Biochemist: This site on a GAF domain-containing protein from Paenibacillus mixes greasy helical side chains with charged, polar loops. How does a 71-residue minibinder satisfy both?

The target: MVMNGQEESGVEMRNRLQGLMHKTESDVVAVGRLDASTRKLHWVELCGHRNERTSAIRQKATQGLSGMALRAGRPMVTKEALGDAERFNLGEAVMLTESLSVAAAIPLKQGSQYNWIILLGRRSGVAYTPELLRIGQQWGEELAKELVM

The starting binder: MKNFEDLTKEELMKLFKKIISGRPEDIEKYLKEIEEAAKNPKNKKFLKNLFEKWKDQLDPEVAKRLKEILK

Structural biologist: It has to cover nonpolar surface without stranding charges. The structures and outcomes here are all computed, with no affinity measurements behind them.

Biochemist: Consider phenylalanine in place of binder Lys14, which grazes target Asp84. Does it raise, lower or preserve binding?

Structural biologist: It preserves predicted binding. The ring finds no steady partner, so this first-helix position seems peripheral. Lysine stays.

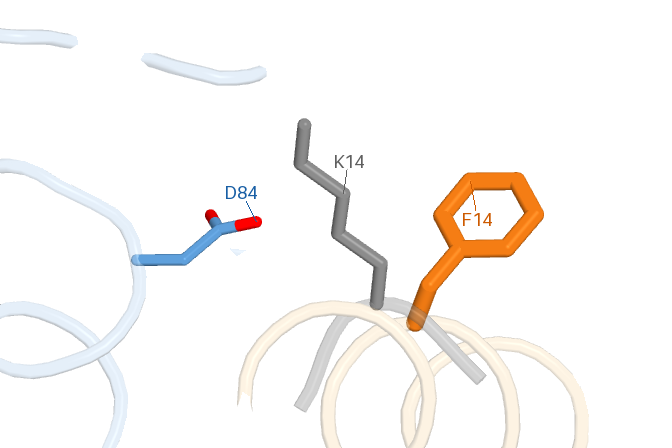
Phenylalanine in place of Lys14, near target Asp84, with the old side chain gray, the new one orange and target residues blue. Each close-up shows one of several predicted models, with close polar atoms joined by dashes; only those that persist from model to model count as bonds in the text.

Biochemist: Binder Lys53, in the third helix, brushes target Gln63, Phe88 and Asn89. Would I regret ordering arginine there?

Structural biologist: Probably; predicted binding gets worse. No reliable pose emerges. The charge is unchanged, so the broader guanidinium may fit poorly.

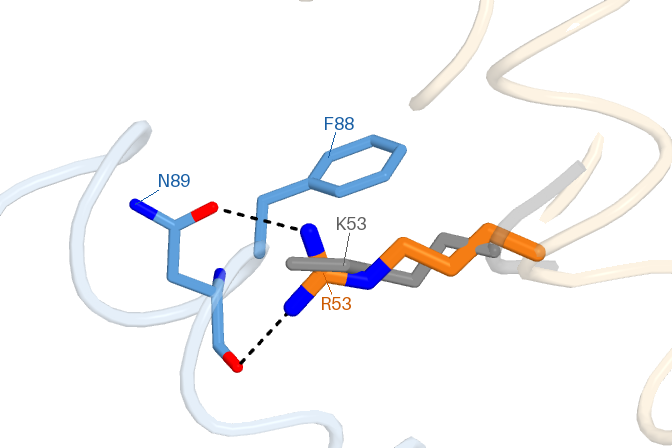
Arginine in place of Lys53, with target Phe88 and Asn89.

Biochemist: Binder Pro24, in a loop, just reaches target Arg53. Does tryptophan in its place make a stronger binder or a weaker one?

Structural biologist: A stronger one in the model, and the new running best. Trp24 rests against Arg53, plausibly because a broad aromatic face suits a flat cation. Binder Ile19 gains a backbone hydrogen bond to that arginine, while binder Lys17 loses a hydrogen bond to target Ser99.

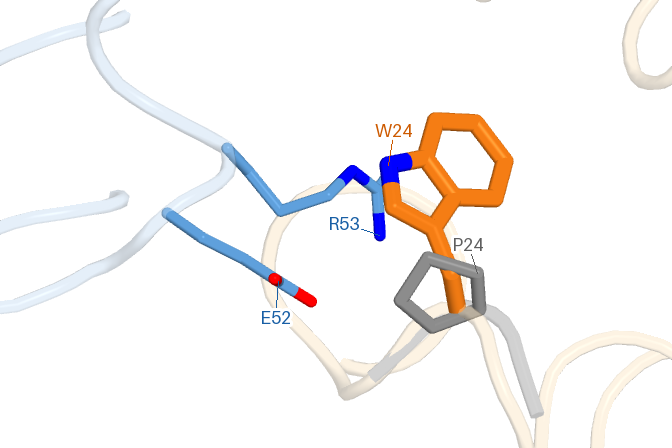
Tryptophan in place of Pro24, with target Glu52 and Arg53.

Biochemist: Binder Lys17 forms a salt bridge with target Asp84, lies against Phe88 and Leu96, and sits near the like-charged Arg87. Does glutamine in its place tighten or loosen the complex?

Structural biologist: It loosens the modelled complex. Gln17 only skims Leu96. Binder Lys14 picks up the salt bridge, but apparently cannot make up the loss.

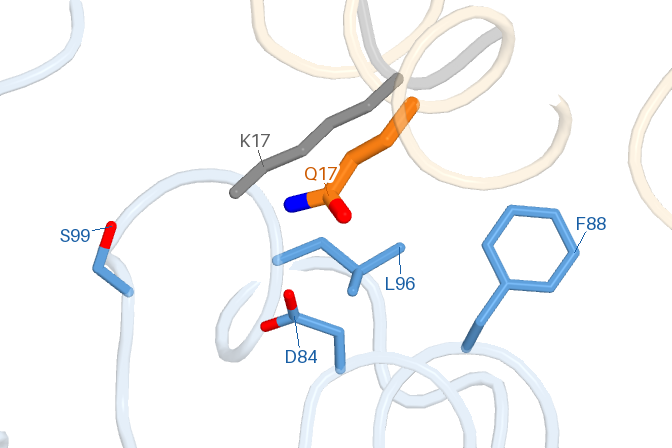
Glutamine in place of Lys17, with target Asp84, Phe88, Leu96 and Ser99.

Biochemist: In the running best, the binder's loop residue Glu25 lies near target Glu52, another acid. What does arginine in its place do to binding?

Structural biologist: Predicted binding is preserved. Arg25 makes no lasting contact, and the repulsion it removes is probably weakened by water anyway. Glutamate stays.

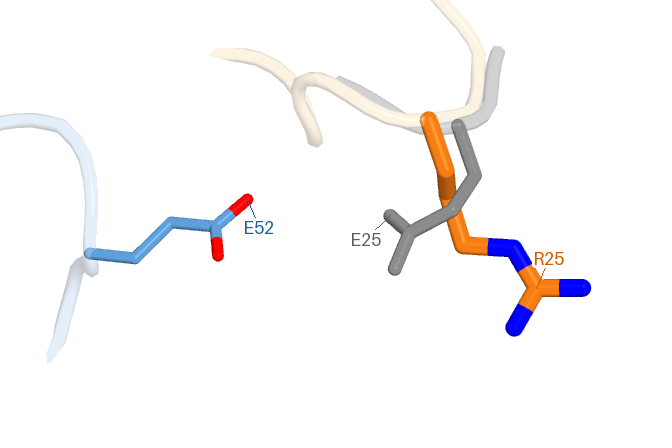
Arginine in place of Glu25, with target Glu52.

Biochemist: Binder Lys17 touches target Phe88 and Leu96 besides pairing with Asp84. Is leucine in its place an order I'd regret?

Structural biologist: Probably; computed binding falls, and the pose becomes uncertain. Leucine offers nonpolar surface but nothing for the aspartate.

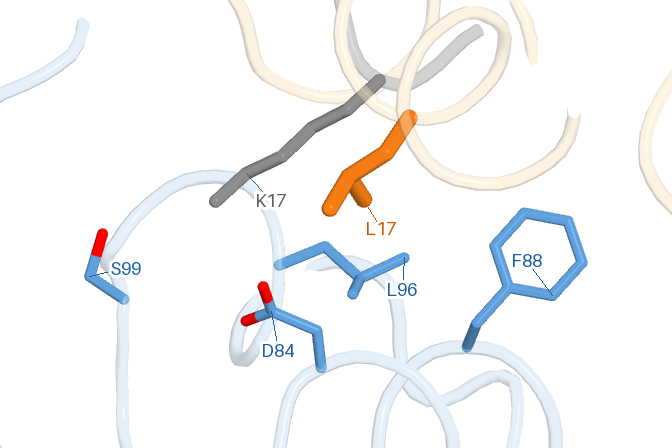
Leucine in place of Lys17, with target Asp84, Phe88, Leu96 and Ser99.

Biochemist: With tryptophan in place of Lys17, among those same neighbours, is the binder stronger or weaker?

Structural biologist: Weaker by prediction, again without a dependable pose. Glutamine, leucine and tryptophan all lack lysine's positive tip on a slender chain, which likely serves the acid and the greasy residues at once.

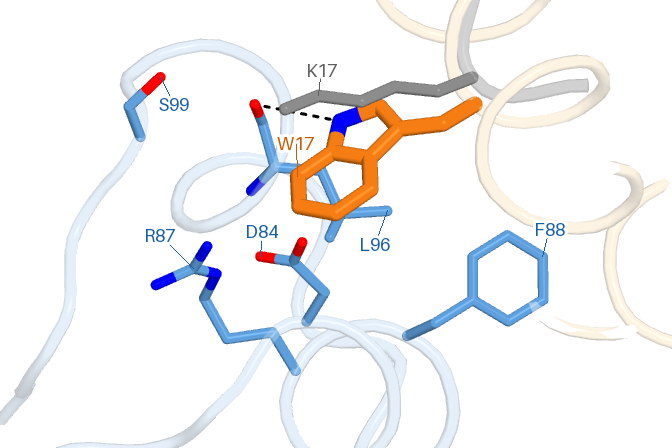
Tryptophan in place of Lys17, with target Asp84, Phe88 and Leu96.

Biochemist: Binder Ser21, in the first helix, touches target Thr97 and makes a backbone hydrogen bond to Asn51. Does phenylalanine in its place tighten or loosen things?

Structural biologist: It loosens the modelled complex greatly. No convincing arrangement remains, suggesting too little room for a ring.

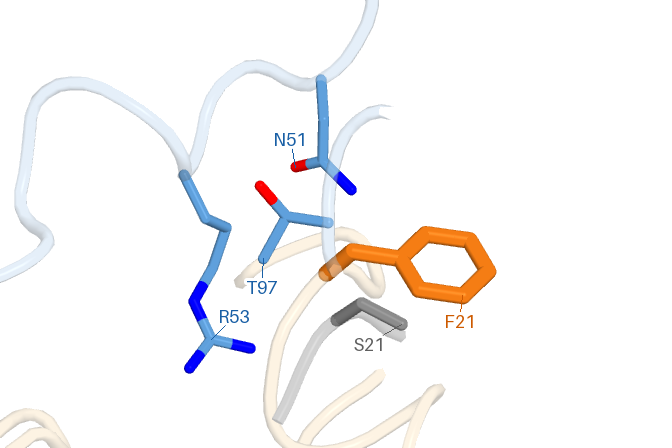
Phenylalanine in place of Ser21, with target Asn51, Arg53 and Thr97.

Biochemist: Consider glutamate in place of binder Gln57, a third-helix residue that leans on target Gln59 and hydrogen-bonds to Gln63. Does binding rise, fall or hold?

Structural biologist: It holds, in the prediction. Glu57 still meets Gln59 but bonds to the backbone of target Lys60 instead, perhaps an even trade. Glutamine remains in the running best.

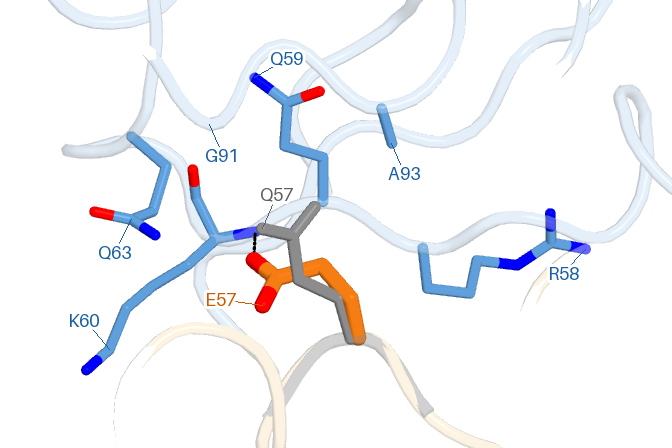
Glutamate in place of Gln57, with target Gln59, Lys60 and Gln63.

Biochemist: Would I regret glutamine in place of binder Ser21, against target Asn51 and Thr97?

Structural biologist: Probably; expected binding worsens, and the model cannot place the binder with confidence. Both polar and aromatic replacements lose ground, so size is the likely problem.

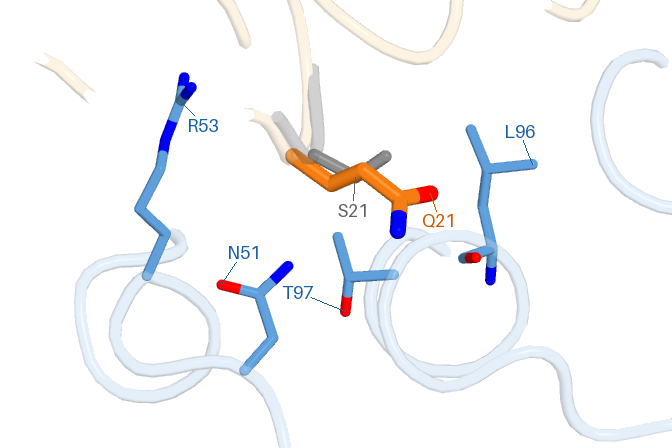
Glutamine in place of Ser21, with target Asn51, Arg53, Leu96 and Thr97.

Biochemist: Binder Ile20, in the first helix, contacts target Phe88 and Leu96, and its backbone bonds to Arg53. Is leucine in its place stronger or weaker?

Structural biologist: Neither; predicted binding is equivalent. Leu20 loses Leu96 but keeps the other contacts, so the exact branching seems to matter little. Isoleucine stays.

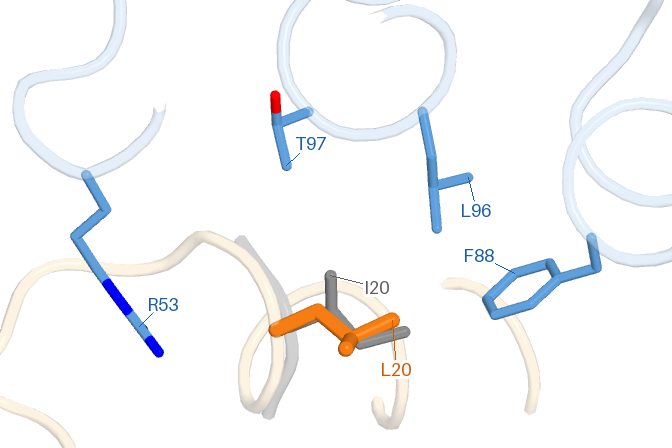
Leucine in place of Ile20, with target Arg53, Phe88 and Leu96.

Biochemist: Binder Met13, on the same helix, rests on target Ala85 and Phe88. Does glutamate in its place tighten or loosen the complex?

Structural biologist: It loosens the computed complex. Glu13 hardly reaches either residue, and a carboxylate is presumably a poor cover for nonpolar surface.

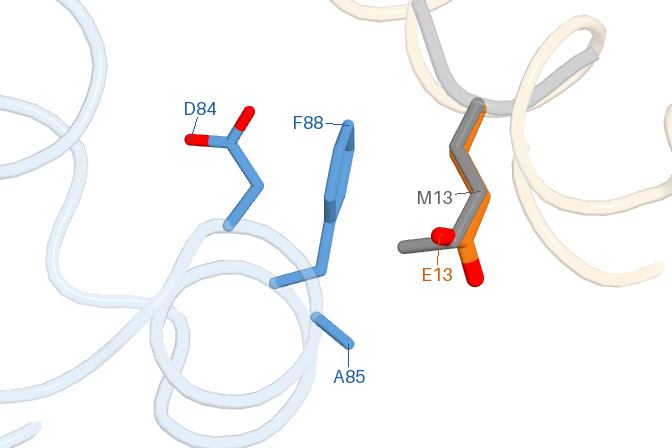
Glutamate in place of Met13, with target Asp84, Ala85 and Phe88.

Biochemist: Consider asparagine in place of binder Trp24, which lies against target Arg53. What happens to binding?

Structural biologist: Predicted binding drops sharply, with no trustworthy pose. Like proline, asparagine lacks the broad face that the arginine seems to favor.

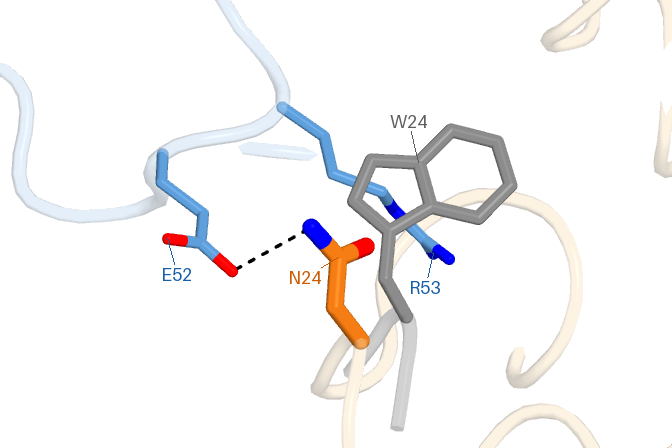
Asparagine in place of Trp24, with target Glu52 and Arg53.

Biochemist: Binder Asp56, in the third helix, has a salt bridge with target Lys60 and a backbone hydrogen bond to Lys40. Would I regret leucine there?

Structural biologist: Probably; modelled binding declines. Leu56 keeps the backbone bond and touches Lys60, but that apparently cannot replace the charge pairing.

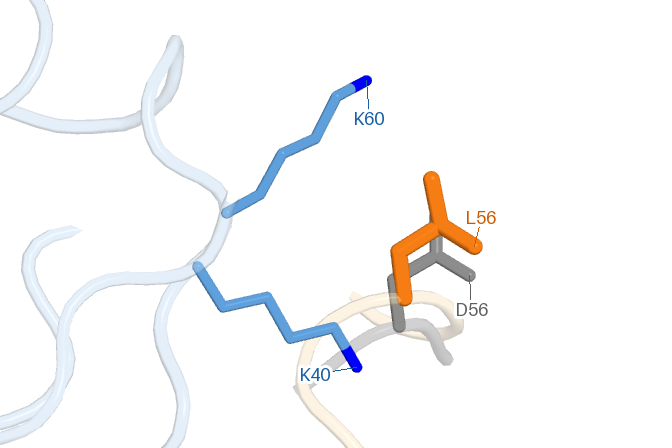
Leucine in place of Asp56, with target Lys40 and Lys60.

Biochemist: Is threonine in place of binder Gln57, which meets target Gln59 and bonds to Gln63, a stronger binder or a weaker one?

Structural biologist: Much stronger by prediction, and it becomes the running best. Thr57 keeps the hydrogen bond to Gln63. A shorter side chain may pay less to be held still than glutamine or glutamate, but the contacts don't explain so large a gain.

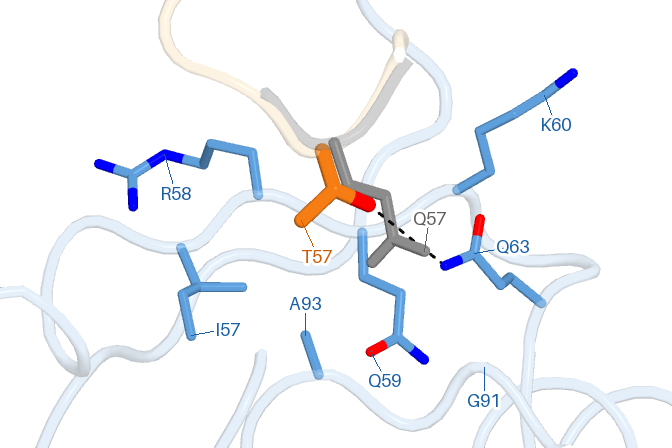
Threonine in place of Gln57, with target Gln59, Lys60 and Gln63.

Biochemist: Does serine in place of binder Met13, over target Ala85 and Phe88, tighten or loosen the complex?

Structural biologist: It loosens it in the model. Ser13 reaches Phe88 but loses Ala85. Together with the glutamate substitution, that suggests a need for methionine's long nonpolar chain.

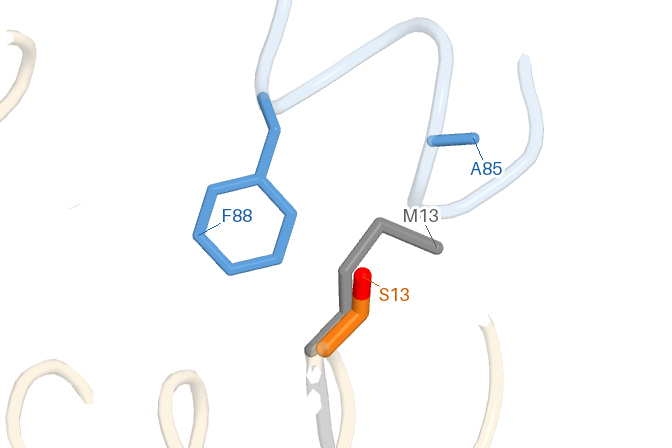
Serine in place of Met13, with target Ala85 and Phe88.

Biochemist: Consider phenylalanine in place of binder Leu50, which meets target Phe88 from the third helix. Does it raise, lower or preserve binding?

Structural biologist: It raises predicted binding and is kept. Phe50 also meets Phe88, and ring against ring may fit better. Binder Lys17 and Ile20 lose touch with Phe88, while Trp24 gains a backbone hydrogen bond to target Glu52, so the benefit may not be purely local.

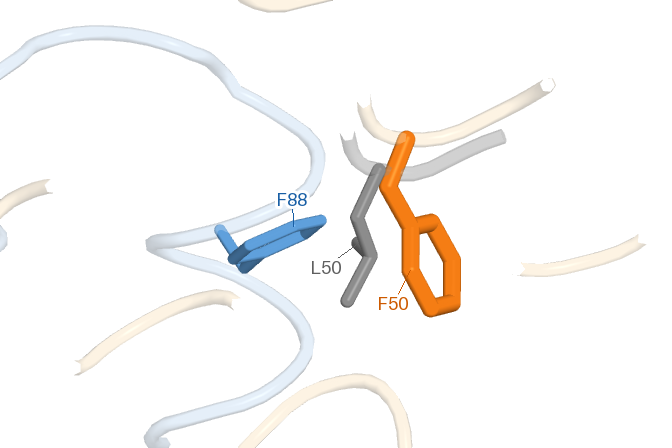
Phenylalanine in place of Leu50, with target Phe88.

Biochemist: Which design is best overall?

Structural biologist: The one from that round, carrying Trp24, Phe50 and Thr57. It is predicted to bind far better than the start, with a confidently modelled interface.

Its sequence: MKNFEDLTKEELMKLFKKIISGRWEDIEKYLKEIEEAAKNPKNKKFLKNFFEKWKDTLDPEVAKRLKEILK

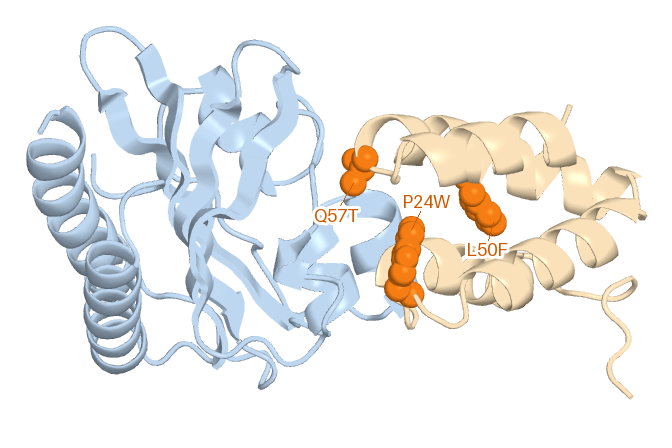
The whole final complex, with the target pale blue, the binder pale orange and side chains that differ from the start as orange spheres.

Biochemist: So what does this target want from a binder?

Structural biologist: The predictions favor a nonpolar cluster around target Phe88, made of binder Met13, Phe16, Phe50 and Trp54, though no substitution probes Phe16 or Trp54. Nearby, binder position 20 takes isoleucine or leucine.

Around that cluster, they favor binder Lys17 paired with target Asp84, Asp56 paired with target Lys60, Trp24 against target Arg53, and a short polar Thr57 bonding to target Gln63. Binder position 21 does best kept small, where the backbone bonds to the target's loop.

They argue against removing either salt bridge, enlarging binder Ser21, putting polar residues at binder positions 13 or 24, or exchanging binder Lys53 for arginine. The substitutions at binder positions 14 and 25 make little predicted difference.